# Designing a minibinder against Tse2

Our target is the toxin Tse2 from Pseudomonas aeruginosa: MSYDYEKTSLTLYRAVFKANYDGDVGRYLHPDKELAEAAEVAPLLHPTFDSPNTPGVPARAPDIVAGRDGLYAPDTGGTSVFDRAGVLRRADGDFVIPDGTDIPPDLKVKQDSYNKRLQATHYTIMPAKPMYREVLMGQLDNFVRNAIRRQWEKARGL

Our starting binder: QEETREERRERLRARIREAYERARNNSALAGDTSYISSLFDVLAAAESDDDDDWEEEILDLLD

In silico complex, binder last:
Amino acid sequence: MSYDYEKTSLTLYRAVFKANYDGDVGRYLHPDKELAEAAEVAPLLHPTFDSPNTPGVPARAPDIVAGRDGLYAPDTGGTSVFDRAGVLRRADGDFVIPDGTDIPPDLKVKQDSYNKRLQATHYTIMPAKPMYREVLMGQLDNFVRNAIRRQWEKARGL
Amino acid sequence: QEETREERRERLRARIREAYERARNNSALAGDTSYISSLFDVLAAAESDDDDDWEEEILDLLD
Repeated sequence: MSYDYEKTSLTLYRAVFKANYDGDVGRYLHPDKELAEAAEVAPLLHPTFDSPNTPGVPARAPDIVAGRDGLYAPDTGGTSVFDRAGVLRRADGDFVIPDGTDIPPDLKVKQDSYNKRLQATHYTIMPAKPMYREVLMGQLDNFVRNAIRRQWEKARGL
Repeated sequence: QEETREERRERLRARIREAYERARNNSALAGDTSYISSLFDVLAAAESDDDDDWEEEILDLLD
């Protein structure tokens, strides 16, 4: 028996601002075989959450907000991606989610607005059902792994 | 009087937040909140540059 996962129908691009990460995430802009086989991945698809740890720091508005029950639900925000590379030119590059990438079943990719000036359509990666933050983070990390494996497959012509 | 560079950045940050709050408070615009919030990352990246074109760039991205 095989499972059929929903797959991305187009290539999506996640703008990467290296300053937002503790480690050197530049390797994710051009993944290699070692990265495709890694169990641990950088949190490239994590949104900014609504629970800042340091009072008084100039607030960046969160990308996603939990309900009163502590659960992140569909249509409460999520992770910003585009259908074109280089849309946010101040980013250090884009992490690529190729067409045909398995979408973890607890996530969905929602088409948002088309921006005529950018000639790009915005998409939001979000929970498909209510879930706790740690579950969402884990599913997003799975999506990163799936995307890297798909990139490596395409490079090999598979 | 002449607005300092930092005063201009703070005014722009406030505009991004206003757009974000409008989107969060209007279900017809709810799909745009992650896009608008990502503009804070663009502004933060622009703060490391000496050029002055970042304000017009952010204003264009808000439209």

Every structure and every change in binding here is a computed prediction, not a laboratory measurement.

## 1. Binder positions 14, 24 and 32

The starting binder is our first reference. We put arginine in place of Ala14, valine in place of Arg24 and glutamine in place of Asp32. Ala14 has no lasting contact, Arg24 rests on target Val65, and Asp32 hydrogen-bonds to target Ser113.

Per the model, these changes probably leave recognition of the target intact. Arg14 and Val24 find no steady partner, while Gln32 lies against target Ser113 and bonds to the backbone of neighbouring Asp112. The Val65 contact may be dispensable, or its loss offset. We keep the reference.

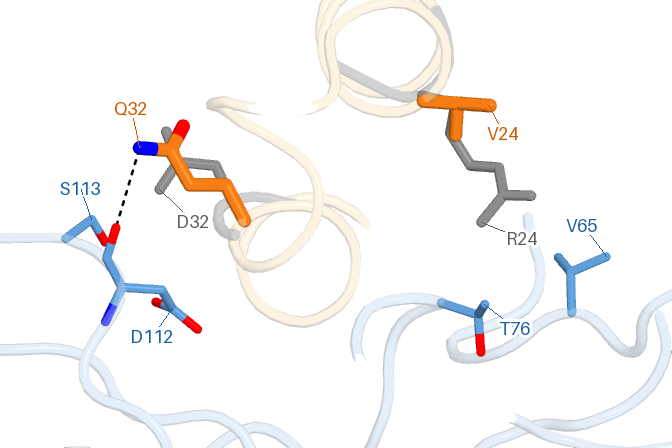
Glutamine in place of Asp32 and valine in place of Arg24, with old side chains gray, new ones orange, and target Val65, Asp112 and Ser113 blue. Each close-up shows one of several predicted models, with close polar atoms joined by dashes; the text follows the consensus of the predictions, so the two can differ.

## 2. Binder positions 37, 38 and 41

On helix 2, we try tyrosine in place of Ser37, phenylalanine in place of Ser38 and methionine in place of Asp41. Ser37 hydrogen-bonds to target Arg60 and Asp63, and Ser38 only grazes the surface. Asp41 meets target Phe17 and Asn20 and forms a salt bridge with Arg60.

If these changes were made, binding would probably be severely compromised. The model cannot place this binder reliably. Crowding and the lost charge are both plausible causes.

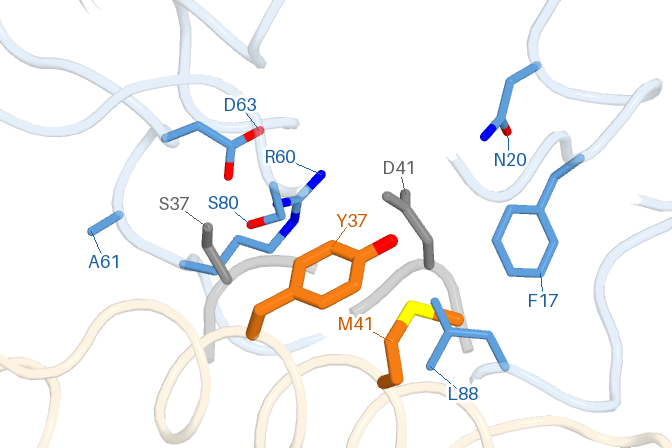
Tyrosine in place of Ser37 and methionine in place of Asp41, with target Phe17, Asn20, Arg60 and Asp63.

## 3. Binder positions 24 and 61

Valine in place of Arg24 returns, now with asparagine in place of Leu61 on helix 3. The old residues touch target Val65 and Leu118, respectively.

With this pair, predicted binding weakens sharply, and no trustworthy arrangement emerges. Since variant 1 tolerates Val24, suspicion falls on Asn61, perhaps too small and polar to cover a leucine.

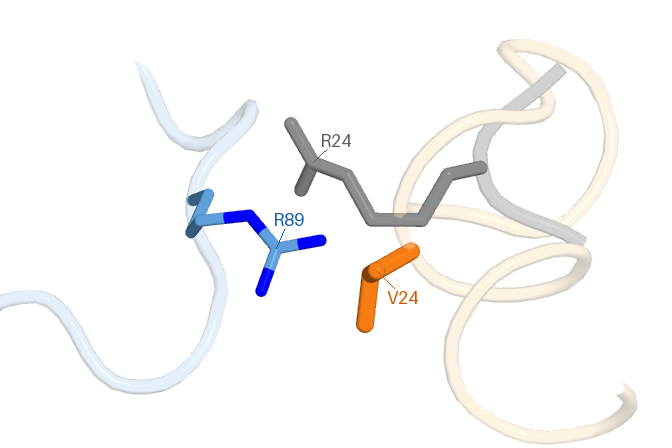
Valine in place of Arg24, with target Arg89 and the old binder overlaid on the new pose.

## 4. Binder position 17

Next comes glutamine in place of Arg17, a helix 1 residue that hydrogen-bonds to the backbone of target Ala59.

In the predictions, this change appears neutral. Gln17 merely brushes target Ala61, so the original hydrogen bond seems to contribute little.

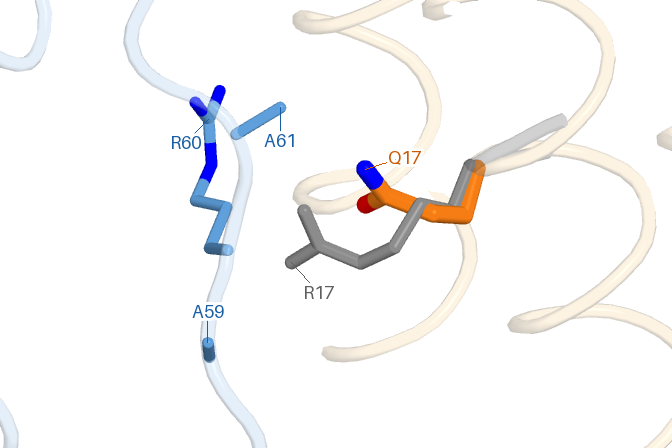
Glutamine in place of Arg17, with target Ala59, Arg60 and Ala61.

## 5. Binder position 40

Now consider glutamine in place of Phe40, whose ring reaches from helix 2 to target Arg60 and Ala61.

Predicted binding by this variant trails far behind that of the reference, and the binder's placement becomes uncertain. This single change suggests that the target loop needs a broad, nonpolar face that an amide cannot supply.

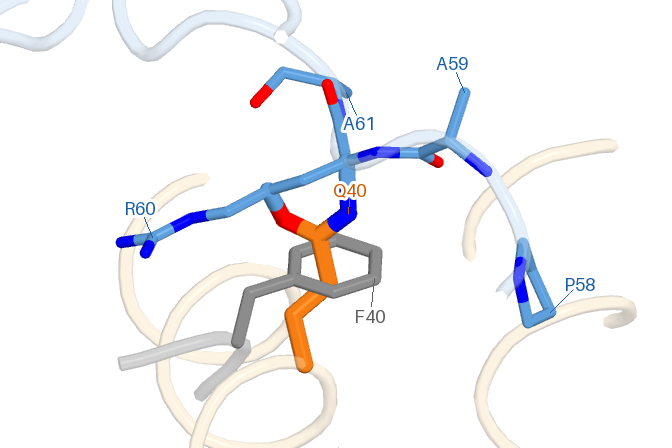
Glutamine in place of Phe40, with target Pro58 through Ala61.

## 6. Binder positions 35 and 60

We put phenylalanine in place of Tyr35 and tryptophan in place of Asp60. Tyr35 sits against target Phe82 and His122, while Asp60 pairs its charge with target Arg117.

Per the model, this probably impairs recognition of the target. Phe35 keeps both partners and adds target Leu118. Trp60 still touches Arg117, but without a salt bridge, and binder Tyr20 loses its hold on target Pro62. Either the missing charge or the missing hydroxyl could be responsible.

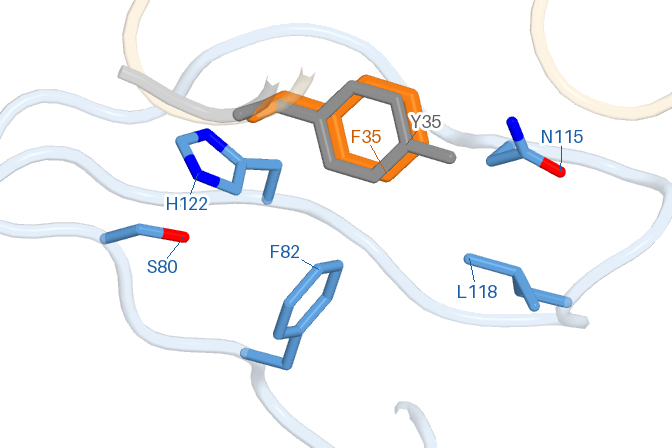
Phenylalanine in place of Tyr35, with target Phe82, Leu118 and His122.

## 7. Binder positions 17 and 40

Here we have isoleucine in place of Arg17 and tryptophan in place of Phe40. Both old residues engage the target loop from Ala59 to Ala61.

If we made these changes, binding would probably be compromised. The modelled complex is too uncertain for us to read its contacts. Because Arg17 is replaceable in variant 4, the larger ring at 40 is the likelier cause.

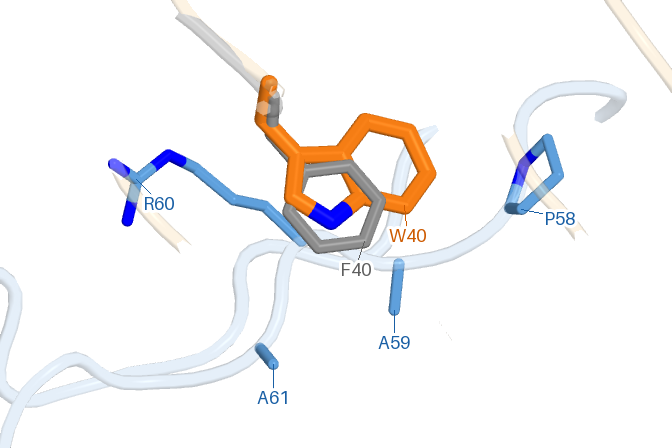
Tryptophan in place of Phe40, with target Pro58 through Ala61.

## 8. Binder positions 17 and 35

Take tryptophan in place of Arg17 and histidine in place of Tyr35. Recall that Arg17 bonds to target Ala59, and Tyr35 lies on target Phe82 and His122.

With these changes, predicted binding improves. Trp17 spreads over target Pro58, Arg60 and Ala61, while His35 keeps the tyrosine's partners. Burying more of the loop under a wide ring is a plausible explanation, though we cannot separate the two changes. Both go into the new reference.

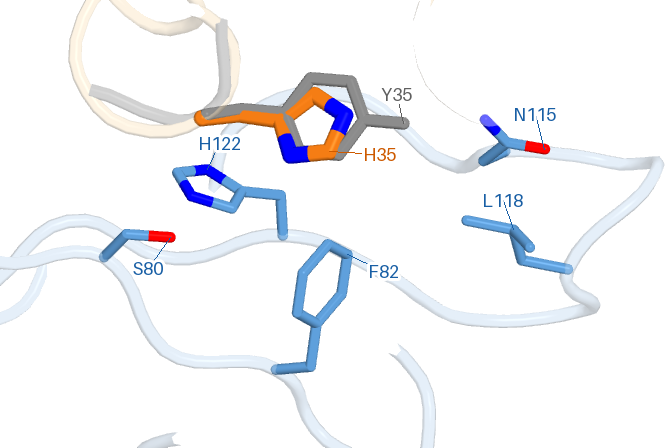
Histidine in place of Tyr35, with target Phe82 and His122.

## 9. Binder positions 2 and 30

We try proline in place of Glu2, near the chain's start, and serine in place of Ala30, on helix 2. Neither old residue steadily touches the target.

Computationally, the pair appears neutral. Pro2 finds no partner and Ser30 only skims target Lys110 and Asp112, probably too lightly to matter. We carry neither forward.

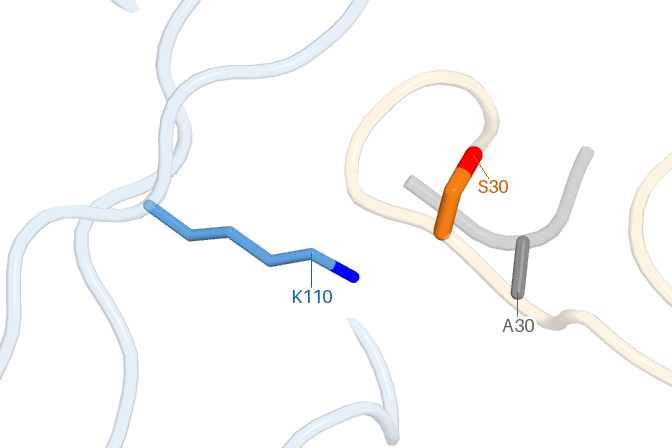
Serine in place of Ala30, with target Lys110.

## 10. Binder position 37

Now we isolate tyrosine in place of Ser37. The serine hydrogen-bonds to target Asp63 and, through its own backbone, to target Arg60.

This variant's predicted binding falls far short of the reference's. Tyr37 still touches Asp63, but both bonds disappear, as does the one between binder Tyr20 and target Pro62. The ring is probably too bulky for this spot.

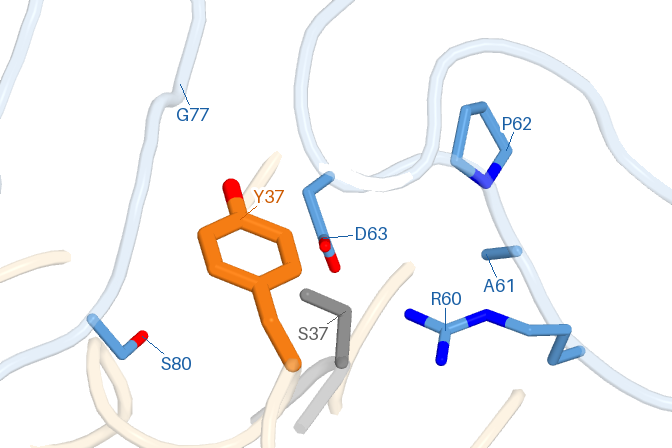
Tyrosine in place of Ser37, with target Arg60, Pro62 and Asp63.

## 11. Binder positions 20, 21 and 33

We put tryptophan in place of Tyr20, glutamine in place of Glu21 and isoleucine in place of Thr33. Tyr20, on helix 1, touches target Ala61 and bonds to the backbone of Pro62. Glu21 has no steady partner, and Thr33 just reaches target Gly77.

Per the model, the trio probably enhances recognition of the target. Trp20 keeps the hydrogen bond and covers target Ala61, Pro62 and Val65. Ile33 settles on Gly77, while Gln21 remains free. Added nonpolar contact may explain the shared gain, and all three changes enter the reference.

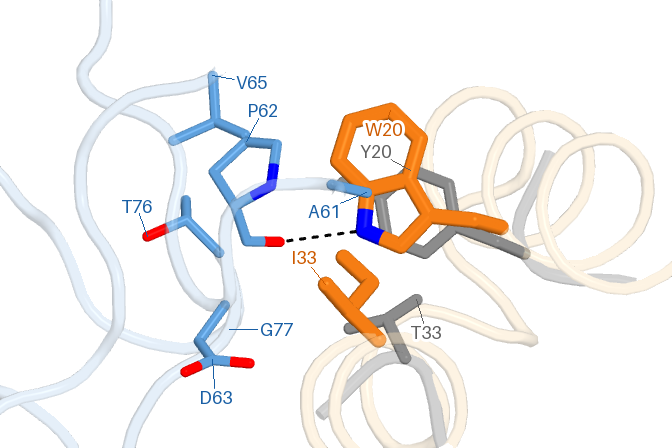
Tryptophan in place of Tyr20 and isoleucine in place of Thr33, with target Ala61, Pro62, Val65 and Gly77.

## 12. Binder positions 34 and 42

On helix 2, we try threonine in place of Ser34 and phenylalanine in place of Val42. Ser34 touches target Gly78 and Ser80 and bonds to Thr124; Val42 meets target Leu88.

If these changes were made, binding would probably suffer greatly. Thr34 bonds to the target backbone at Asp63 and Gly78, and Phe42 reaches target Arg90 as well as Leu88. However, binder Glu57 loses its salt bridge to Arg90, and binder Ile33 leaves target Gly77. The extra bulk may displace useful neighbours.

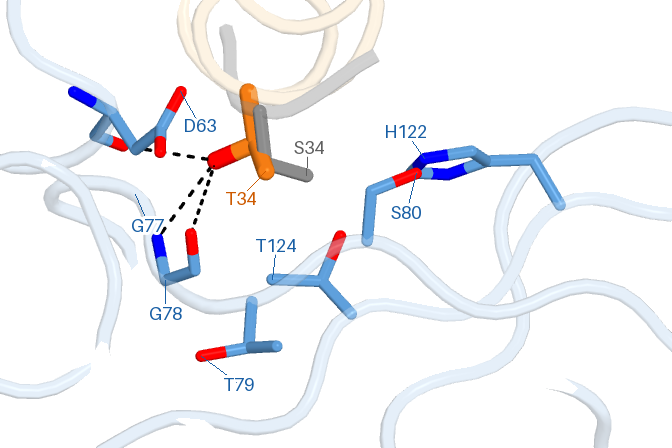
Threonine in place of Ser34, with target Asp63, Gly78, Ser80 and Thr124.

## 13. Binder positions 40 and 49

Next are tyrosine in place of Phe40, which covers target Ala59 through Ala61, and glutamate in place of Asp49, a loop residue paired with target Arg90.

With these changes, modelled binding weakens. Both new residues keep the old partners, so the contacts do not explain the loss.

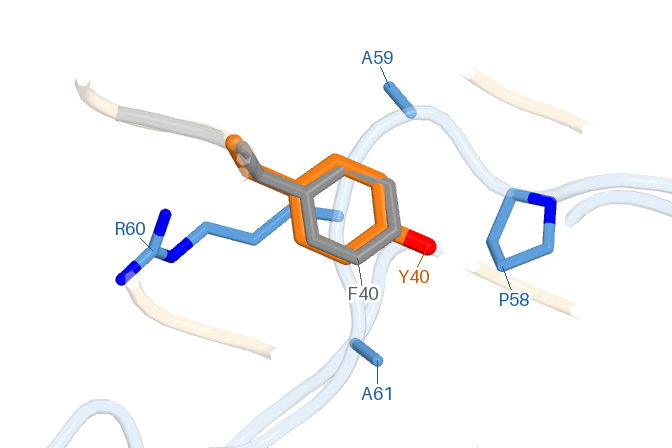
Tyrosine in place of Phe40, with target Pro58 through Ala61.

## 14. Binder positions 24, 42 and 61

We combine lysine in place of Arg24, phenylalanine in place of Val42 and glutamate in place of Leu61. Arg24 touches target Val65, Val42 touches target Leu88, and Leu61 spans target Leu88 and Leu118.

In the predictions, this appears to compromise binding badly. The binder shifts: Lys24 stays on Val65, but Phe42 moves to target Phe82, Asn115 and Leu118, and Glu61 abandons both leucines. A charge probably suits that greasy patch poorly, and Phe42 may again be too large.

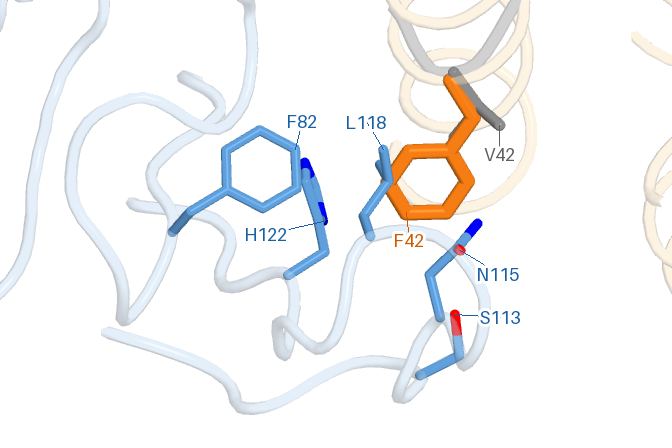
Phenylalanine in place of Val42, with target Phe82, Asn115 and Leu118 and the old binder overlaid on the new pose.

## 15. Binder positions 40 and 56

We revisit tryptophan in place of Phe40, alongside glutamine in place of Glu56. Phe40 lies on target Ala59 through Ala61; Glu56, on helix 3, has no regular contact.

Predicted binding by this variant trails that of the reference. Trp40 covers the same loop and Gln56 stays free, but binder Ser34 and Val42 lose target Ser80 and Leu88. The larger ring may unseat helix 2, which would also fit variant 7.

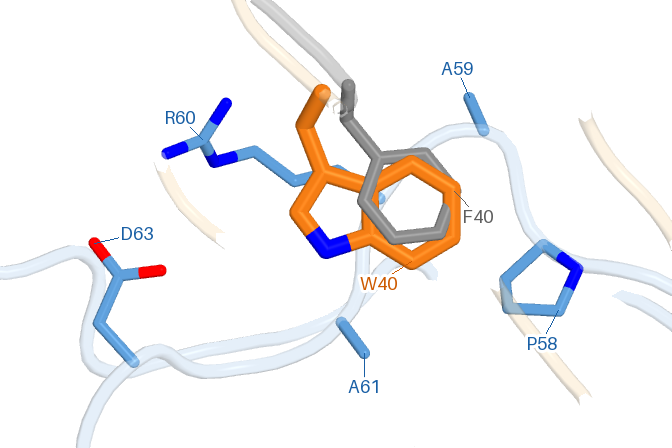
Tryptophan in place of Phe40, with target Pro58 through Ala61 and Asp63.

## 16. Binder position 61

What about histidine in place of Leu61, which rests against target Leu88 and Leu118?

Per the model, this change probably enhances recognition of the target. His61 keeps both leucines, touches target Val87 and hydrogen-bonds to its backbone. The ring seems to combine coverage with a polar bond, as asparagine and glutamate perhaps cannot. His61 joins the reference.

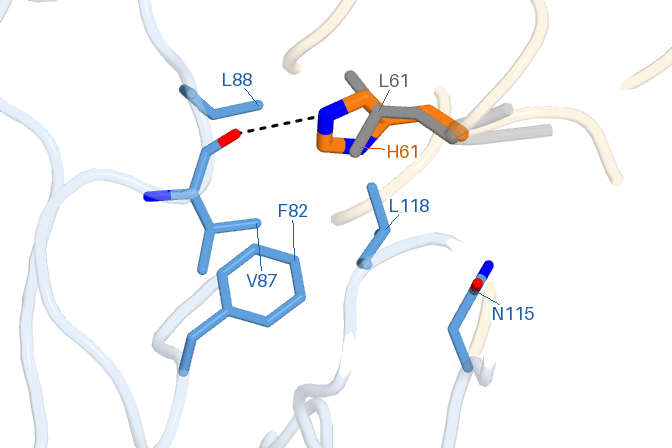
Histidine in place of Leu61, with target Val87, Leu88 and Leu118.

## 17. Binder positions 37 and 61

We put alanine in place of Ser37 and leucine back in place of His61. Ser37 engages target Arg60, Ala61 and Asp63; His61 engages target Val87 and both leucines.

If these changes were made, binding would probably be about the same. Ala37 keeps its neighbours but loses the hydrogen bond to Asp63, and Leu61 gives up Val87. Small size seems to matter more at 37 than the hydroxyl. Alanine might even offset the loss of histidine, but we never see it alone. The reference stands.

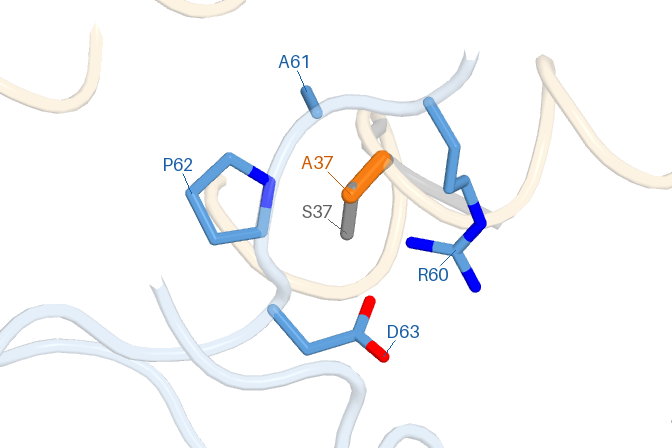
Alanine in place of Ser37, with target Arg60 through Asp63.

## The best design and what Tse2 asks of it

Variant 16 is the best overall, with predicted binding far better than at the start. It carries Trp17, Trp20, Gln21, Ile33, His35 and His61.

Its sequence: QEETREERRERLRARIWEAWQRARNNSALAGDISHISSLFDVLAAAESDDDDDWEEEILDHLD

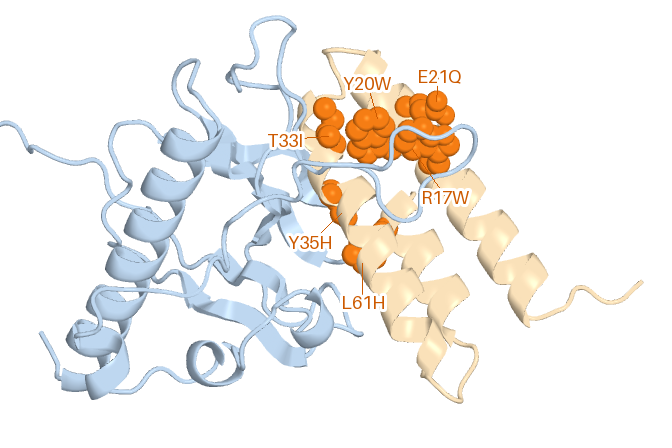
The final complex, with the target pale blue, the binder pale orange and side chains that differ from the start as orange spheres.

Along the target loop from Val57 to Val65, the predictions favor aromatic cover: tryptophans at binder positions 17 and 20, each introduced alongside other changes, and phenylalanine at 40. Every variant with glutamine, tyrosine or tryptophan at 40 fares worse.

Elsewhere on helix 2, they favor a close fit, with serine or alanine at 37, serine at 34 and valine at 42. Variants that enlarge these residues do much worse. The best design also sets Ile33 on target Gly77 and His35 against target Phe82 and His122.

The favored designs keep acids facing the target's arginines: binder Asp41 for Arg60, binder Asp49, Asp51, Asp53 and Glu57 for Arg90, and binder Asp60 for Arg117. None of these acids is tested alone. At binder position 61, the predictions favor histidine, with leucine also workable, to cover target Leu88 and Leu118. Asparagine and glutamate there appear only in variants with much weaker predicted binding and are best avoided.